User: Here are a target and a starting antibody Fv. How do they fit together?

The target, a dehydrogenase from Natronococcus: MTVIARFEVIPVRDGSLSDDIAQAIEALDEFDVSYELTATDTVIEADDVDEVFDAVQAAHSTVESDRIVTSLEIDDYQSREQGADDRVESVASVLGREPKRDR

The starting design: VH: QVQLVQSGAEVKKPGSSVKVSCKASGGIFSNYVISWVRQAPGQGLEWMGGIMVALGVANYAQKFQGRVTITADESTSTAYMELSSLRSEDTAVYYCARHDIVVLPLTKALDVWGQGTLVTVSS VL: AIRMTQSPSSVSASVGDRVTITCRASQGIIDKLAWYQQKPGRAPKLLISTASLLQSGVPSRFSGGGSGRGFTLTISSLQLEDFATYYCQQTYELPFTFGQGTKVEIK

Modelled complex:
């Protein structure tokens, strides 16, 4: 796992946003990414940063609104293949699970 | 204007559970992200967990995993926090607060707070 | 979880003083830091988000700075209503942890 990202898609309008957000998240299923929805955003994992951009673009494009705000933060730690201590800062850390020391 | 109004103070025995309510007004509740934060007497603020109301997704701090449940009822615009297996160390003021996720830039800061609910755990 | 450490734990100051409070994160959090003010018996109040963005209605004597791991809250000219406890909070990753607080007291 070389790329971790966080994103959110917010239609700026009156009314409930639930269906728009659900559709945007469902769009991620078409891409070679893993993801988990959290209380505050969606965490994405991929081997290739291009997959992250493509997935988020697709999610953004599902939303039909006059104004859409999408936030994307990418943590692309390209030298992540460091020692065991570096591994404890993996997806589990990002998703709020206790880091587990390898071995 | 968005307001969060919490249920009243409670006195509980060790080993019991408490469920605190947080009623929202002045906006569209299904679009809210609500966190719960507690403060023991004379102590600092401690994030317990939160919920995205739209999809019912909740996350909890590891310390409370297994003891806390956060839920939301869209029909009454009310979020709930239930803490089980209470101990004297759980004596605190419990706050609900809303994350700012609709004002640019999207900051995730807690911009609206409830008034707090004192929960006292004693024999 | 990311630990947030505030310093000092308390500060005694007079009206008109410049007060600076520091908050350090155990890892880089970019600018994902909020500052809150809390008066006794009251709920916290958001002052600053994303390290430096002043919340609407907050007096301009409050300012925030920093990025990465080190952050500051500055009150340029302390007023009577500013005697309170101040908390930082990281909003980078769950759990959104708080610093332990800094109490600003009348000298």
């Amino acid at each position: 796992m070389t790329v971790i990202a966080r994103f959110e898609v917010i239609p700026v309008r009156d009314g409930s946003l639930s269906d728009d957000i659900a559709q945007a998240i469902e769009a991620l299923d078409e891409f070679d990414v893993s993801y988990e929805l959290t209380a505050t955003d969606t965490v994405i994992e991929a081997d290739d940063v291009d997959e992250v951009f493509d997935a988020v673009q697709a999610a953004h494009s599902t939303v039909e609104s006059d104004r859409i705000v999408t936030s994307l933060e990418i943590d692309d730690y390209q030298s992540r293949e460091q020692g065991a201590d570096d591994r404890v800062e993996s997806v589990a850390s990002v998703l709020g699970r206790e880091p587990k020391r390898d071995r | 204007q968005v307001q969060l109004v919490q249920s009243g103070a409670e006195v509980k025995k060790p080993g019991s559970s408490v469920k605190v309510s947080c009623k929202a007004s002045g906006g569209i509740f299904s679009n809210y992200v609500i966190s719960w934060v507690r403060q023991a007497p004379g102590q600092g603020l401690e994030w317990m967990g939160g919920i995205m109301v739209a999809l019912g997704v909740a996350n909890y701090a590891q310390k409370f995993q297994g003891r806390v449940t956060i839920t939301a009822d869209e029909s009454t615009s009310t979020a709930y926090m239930e803490l089980s297996s209470l101990r004297s160390e759980d004596t605190a003021v419990y706050y609900c607060a809303r994350h700012d996720i609709v004002v640019l830039p999207l900051t995730k800061a807690l911009d609206v707070w409830g008034q707090g609910t004192l929960v006292t755990v004693s024999s | 979880a990311i630990r947030m450490t505030q310093s000092p734990s308390s500060v005694s100051a007079s009206v008109g003083d410049r007060v600076t409070i520091t908050c350090r994160a155990s890892q880089g959090i970019i600018d994902k830091l909020a500052w809150y003010q809390q008066k006794p018996g009251r709920a916290p109040k958001l002052l600053i988000s994303t390290a430096s963005l002043l919340q609407s209605g907050v007096p301009s004597r409050f300012s925030g700075g920093g990025s990465g791991r080190g952050f500051t809250l500055t009150i340029s000219s302390l007023q009577l209503e500013d005697f309170a406890t101040y908390y930082c909070q990281q909003t980078y990753e769950l759990p959104f942890t708080f610093g332990q607080g800094t109490k600003v007291e009348i000298k």

Expert: Every structure and change in binding here is predicted, not measured. Numbering runs sequentially along each chain; HC and LC mark the antibody's heavy and light chains, and unmarked residues are the target's.

In CDR-H1, HC I28, S30 and N31 meet the target's G15 to L17. In CDR-H2, HC A54 and L55 lie against the helix bearing S18, I21 and A22, while HC M52, V57 and N59 cover L37 to A39. From CDR-H3, HC L106 rests on strand residues E8 and V69, and HC K108 forms a salt bridge with D41. LC F96 touches T40.

User: What does HC M52G + HC I101L + LC E93F + LC F96W do to the strength of the complex?

Expert: It is predicted to strengthen it, so this mutant becomes the reference. HC G52 trades methionine's packing on A39 for a hydrogen bond between backbones. HC L101 settles on E8 and I10, where isoleucine only grazed I10. LC F93 lies against R6 and V94, which glutamate hardly reached, and LC W96 keeps the T40 contact. The pose shifts, costing CDR-H1 its hydrogen bonds to G15 and S16. Better nonpolar packing may explain the gain, but no single mutation can be credited.

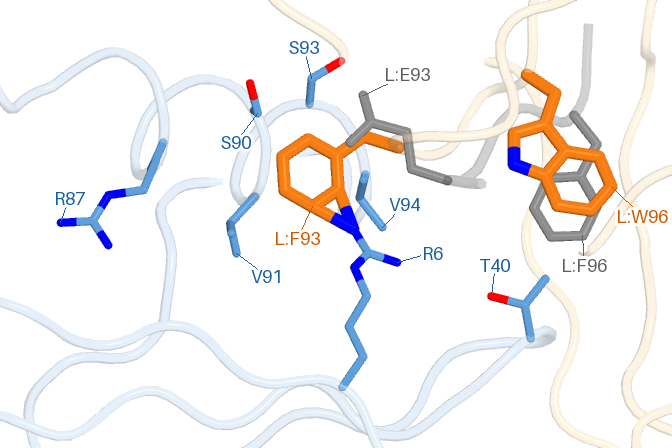
LC E93F and LC F96W near target R6, T40 and V94, with old side chains gray, new ones orange and target residues blue. Throughout, dashed lines are the polar contacts of just the one model drawn; the text goes by what most predictions agree on, which may be fewer bonds.

User: Does HC I51D + HC P105I undermine what the reference already does well?

Expert: Yes, the prediction is far worse. HC I105 gains packing on V69 and S71, but the HC G52 hydrogen bond to A39 disappears. HC position 51 only brushes A39 with either residue. It usually faces into the antibody, so a charge there may unsettle CDR-H2, although losing the proline could also matter.

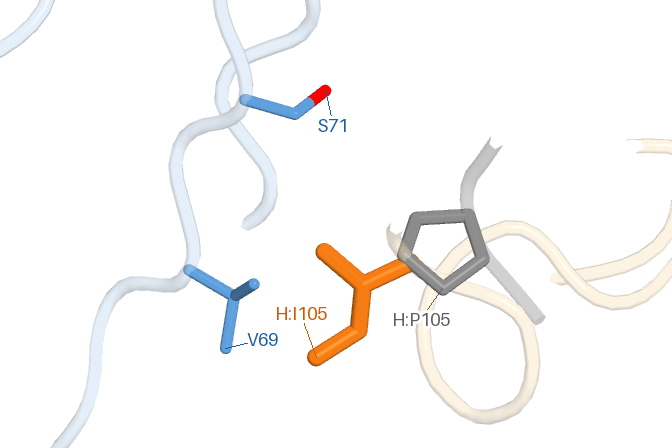
HC P105I beside target V69 and S71.

User: Categorise HC V57Y + LC P95Y: affinity-enhancing, affinity-reducing or affinity-neutral.

Expert: Affinity-reducing, as modelled. HC Y57 covers the same L37 and T38 that valine did, and LC Y95 scarcely reaches R97. Meanwhile HC N59 loses its packing on T38, and LC F93 comes off R6. The rings seem to add bulk without finding useful new surface.

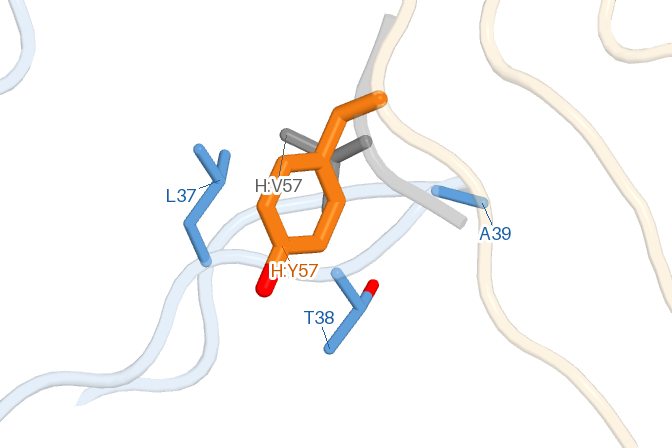
HC V57Y beside target L37, T38 and A39.

User: With HC S30G + HC G52P + HC L106I + LC L94F, does the binder become less sticky?

Expert: Yes, much less by prediction, and no reliable pose emerges. In the reference, HC S30 touches L17, HC L106 skims S71, and HC G52 and LC L94 bond through their backbones to A39 and V94. Proline could distort the first of those backbone pairings, but the cause cannot be isolated.

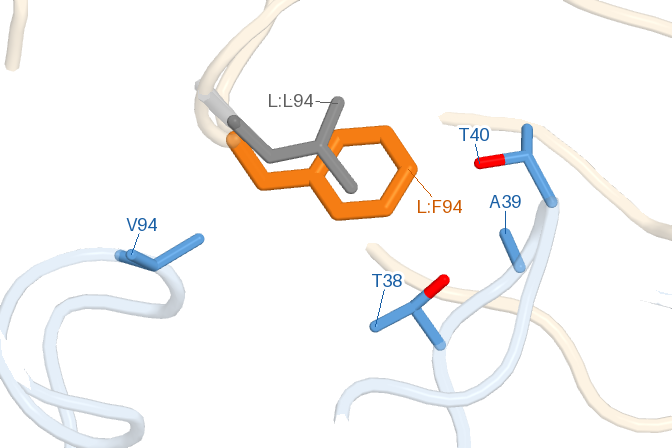
LC L94F with target T38, A39, T40 and V94.

User: What does HC G52R alone do to the complex?

Expert: Nothing notable to its predicted strength, so the reference stays. Arginine keeps the backbone bond to A39, packs against that residue and adds a hydrogen bond to T42. HC K108 gains a salt bridge with E8, while LC F93 loses R6. Gains and losses may cancel, and the position evidently has room for a long, flexible side chain.

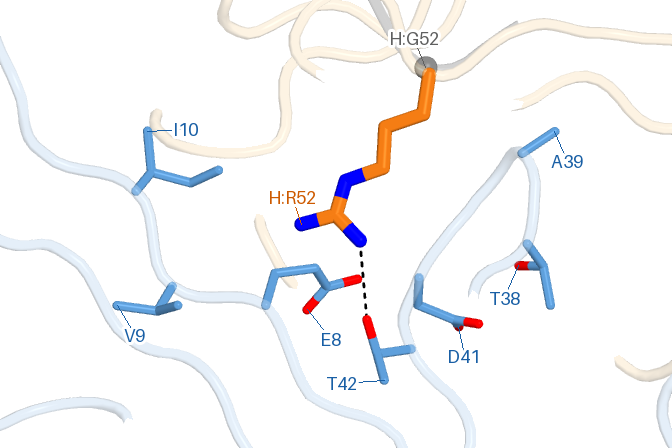
HC G52R among target residues including A39, D41 and T42.

User: Does HC G52V + HC V57L + HC L106I + HC K108R undermine the reference?

Expert: Yes, it is predicted to bind far worse, and its placement is too uncertain to read contacts from. The mutations affect residues that held A39, L37, T38 and D41. HC L106I appears in both mutants that lack a reliable pose, which makes it a suspect, but both also alter HC G52.

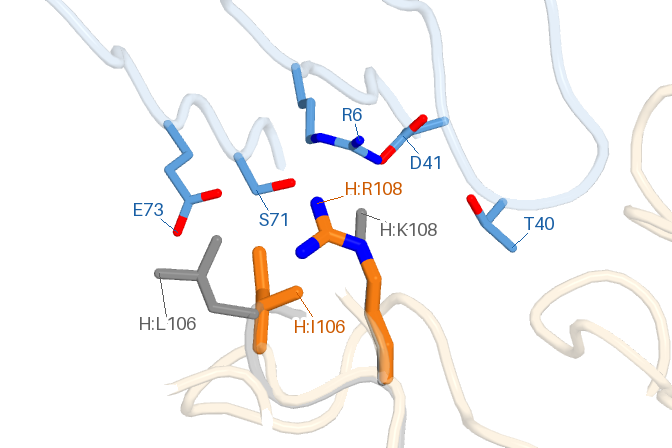
HC K108R and HC L106I, laid onto the earlier design's pose, near target R6, D41 and S71.

User: How would you categorise LC L94M?

Expert: Affinity-neutral in the prediction, so it is not kept. Methionine preserves the backbone bond to V94 and adds packing on target L95. Elsewhere, LC Y92 replaces LC F93 against R6, and HC L101 loses E8. A bond made by the backbone can plausibly survive such a swap between similar hydrophobic side chains.

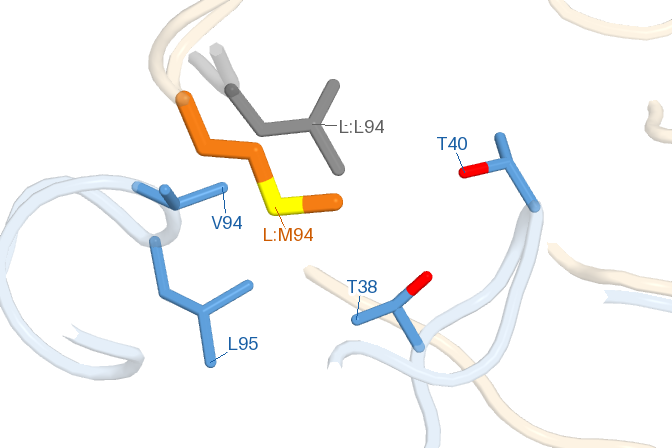
LC L94M beside target V94 and L95.

User: Does HC A54F make the binder less sticky?

Expert: No, it is expected to be stickier, and this becomes the reference. Alanine only grazed L17, S18 and I21. Phenylalanine packs against S18 and I21, and its backbone hydrogen-bonds to S18. The pose shifts: HC G52 gives up its bond to A39, while HC I28 returns to G15 and HC S30 bonds to S16 again. The ring probably covers a patch of helix that a methyl group left exposed.

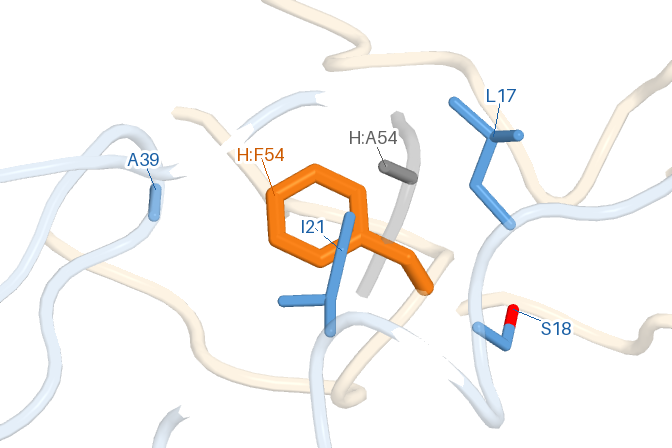
HC A54F with target L17, S18, I21 and A39.

User: What does HC I28R + HC G52A + HC F54T + HC K108R do to binding?

Expert: It weakens the modelled complex. HC T54 retains the backbone bond to S18 but loses the ring's packing, a likely cost. HC R108 keeps the salt bridges that lysine now makes with E8 and D41, but sits near the similarly charged R6. HC R28 adds a hydrogen bond to G15 and HC A52 packs on A39, while HC S30 loses its bond to S16.

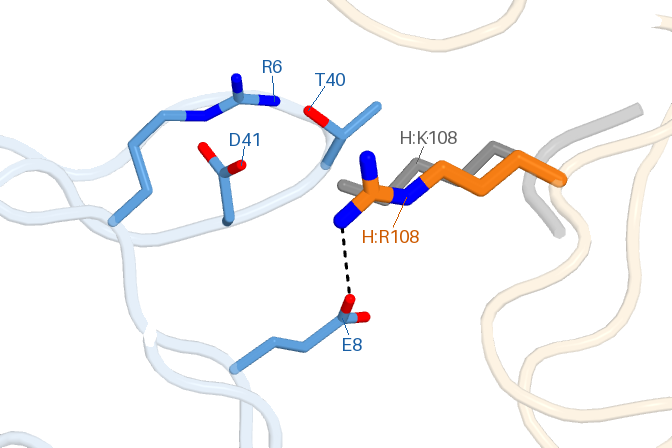
HC K108R among target R6, E8, T40 and D41.

User: Does LC S52I undermine the reference?

Expert: No, it is predicted to keep pace, and the reference is unchanged. Neither serine nor isoleucine at this CDR-L2 position makes lasting contact with the target, so the added hydrophobic surface has nothing to meet.

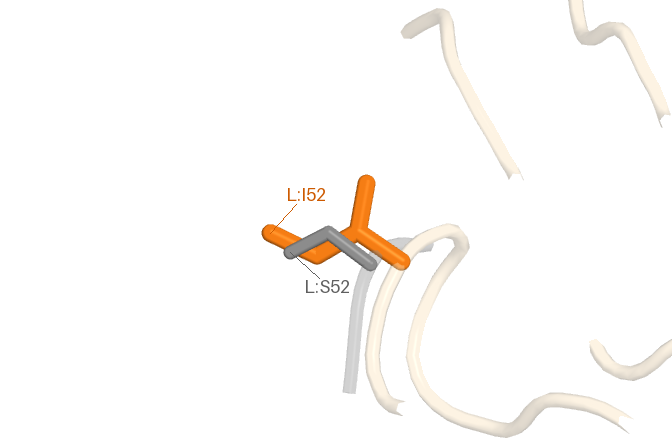
LC S52I, with no target residue close enough to draw.

User: Which category does HC V103E fall into?

Expert: Strongly affinity-reducing, by prediction. Neither residue touches the target steadily, so direct contacts do not explain it. The pose moves, with HC I28 and S30 losing G15 and S16 while HC G52 regains A39. Glutamate might reshape CDR-H3 or be repelled by this acidic target.

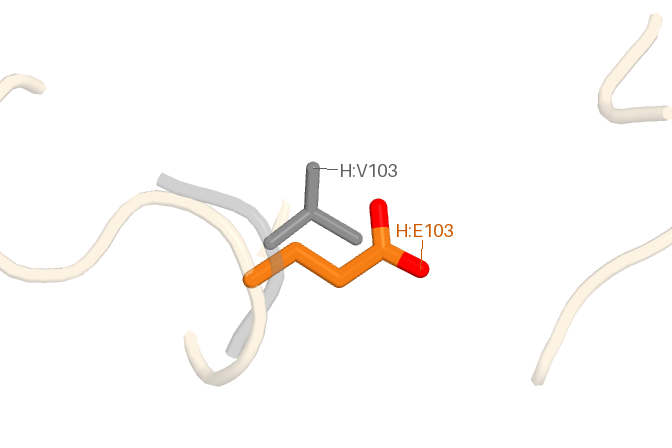
HC V103E, with the old binder laid onto the new pose and no target residue near enough to draw.

User: Is the binder less sticky with HC F54A + LC T91S?

Expert: Yes, it is predicted to be less sticky. Alanine again merely brushes the helix, and the changes that came with phenylalanine reverse: CDR-H1 loses contacts at G15 and S16, and the HC G52 bond returns. LC position 91 has no stable target contact either way, so the missing ring is the likelier cause.

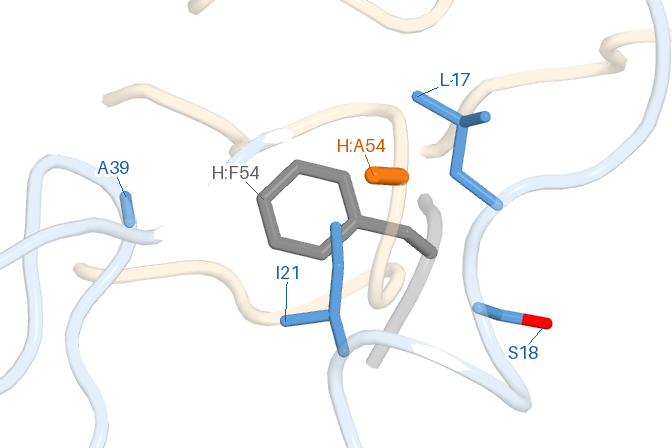
HC F54A with target L17, S18, I21 and A39.

User: What does HC I28S + HC N59M + HC P105R + LC F93M do to the complex?

Expert: It weakens it greatly in the prediction, leaving no trustworthy pose. Serine offers less surface to G15 and S16 than HC I28. Methionine cannot reproduce the hydrogen bond from the HC N59 side chain to the A39 backbone. The ring against R6 also goes, as does a proline that may brace CDR-H3. Any of these could contribute.

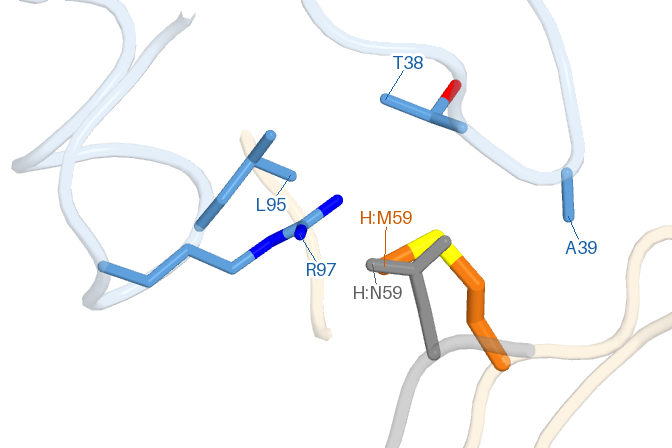
HC N59M near target T38, A39, L95 and R97.

User: Does HC K108Q undermine the reference?

Expert: Yes, its predicted binding is far worse. Glutamine still packs on T40 and hydrogen-bonds to T40 and D41, but the salt bridges with E8 and D41 are gone. The pose shifts, and CDR-H1 loses contacts with G15 and S16. This lone mutation suggests that neutral hydrogen bonds cannot replace a positive charge between the acidic side chains.

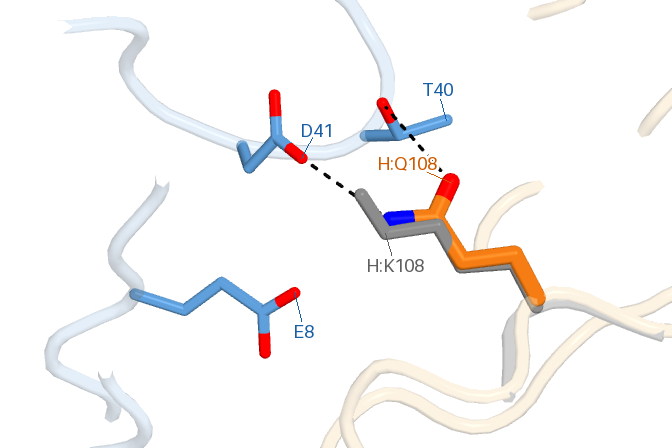
HC K108Q near target E8, T40 and D41, with the old binder laid onto the new pose.

User: Categorise HC N31D + HC L106R + LC F93L + LC W96Y.

Expert: Sharply affinity-reducing, as computed. HC N31 bonded to the backbone of G15 and L17, whereas aspartate, lacking the amide donor, just grazes I10 in a shifted pose. HC R106 gains a salt bridge with E8 but abandons leucine's packing on I10, V69 and S71. LC L93 touches V94 instead of R6, and LC Y96 nearly loses T40. The added charge pair apparently cannot offset these combined losses.

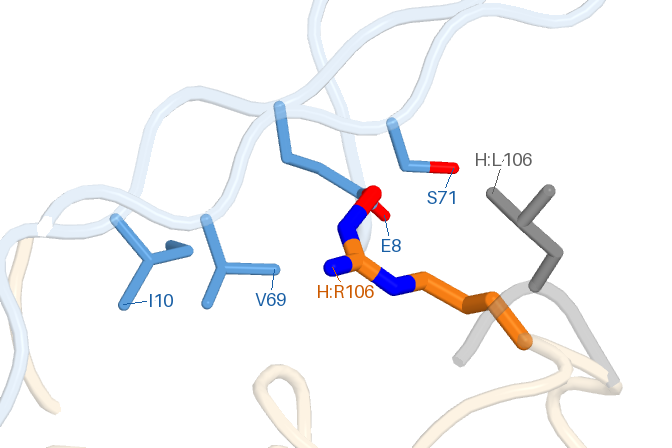
HC L106R near target E8, I10, V69 and S71, with the old binder laid onto the new pose.

User: With LC I30T + LC K32R, does the binder become less sticky?

Expert: No, it is predicted to be stickier, and the mutant becomes the reference. Neither CDR-L1 position contacts the target steadily, before or after. The new contacts lie elsewhere, with HC Q62 against E98 and LC P95 against G96. The effect seems indirect, and the contacts do not reveal which mutation drives it.

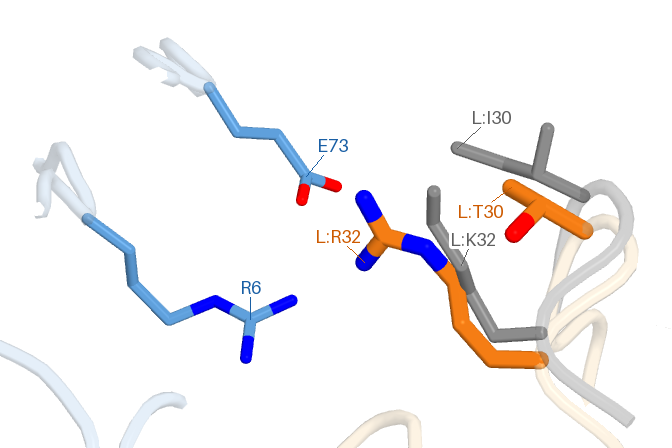
LC K32R and LC I30T, with target R6 and E73.

User: Which design is best overall?

Expert: The current reference, which has a confidently modelled interface and is predicted to bind far better than the start. It carries HC M52G + HC A54F + HC I101L + LC I30T + LC K32R + LC E93F + LC F96W.

Its sequence is: VH: QVQLVQSGAEVKKPGSSVKVSCKASGGIFSNYVISWVRQAPGQGLEWMGGIGVFLGVANYAQKFQGRVTITADESTSTAYMELSSLRSEDTAVYYCARHDLVVLPLTKALDVWGQGTLVTVSS VL: AIRMTQSPSSVSASVGDRVTITCRASQGITDRLAWYQQKPGRAPKLLISTASLLQSGVPSRFSGGGSGRGFTLTISSLQLEDFATYYCQQTYFLPWTFGQGTKVEIK

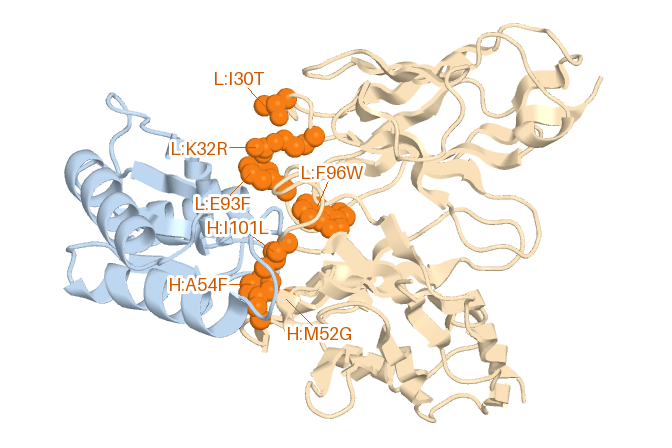
The whole final complex, with the target pale blue, the binder pale orange and side chains that differ from the start as orange spheres.

User: What does this target want from a binder?

Expert: The clearest preferences in the predictions are an aromatic ring at HC 54, against S18 and I21, and a positive charge at HC 108, where lysine pairs with E8 in the final design.

Less directly, they favor hydrophobic side chains at HC 28 on G15 and S16, HC 55 on I21 and A22, HC 57 on L37 and T38, HC 101 on L17, and HC 106 across E8, I10, V69 and S71. They also favor rings at LC 93 on R6 and V94 and at LC 96 on T40. Polar HC S30, N31 and N59 supply hydrogen bonds to S16, G15, L17 and A39, as LC Y92 does to R6 and E73.

HC 52, LC 52 and LC 94 tolerate the single swaps tried. The predictions argue against shrinking HC F54, neutralising HC K108 or placing an acid at HC 103, and more tentatively against an acid at HC 51 or replacing HC P105 or L106.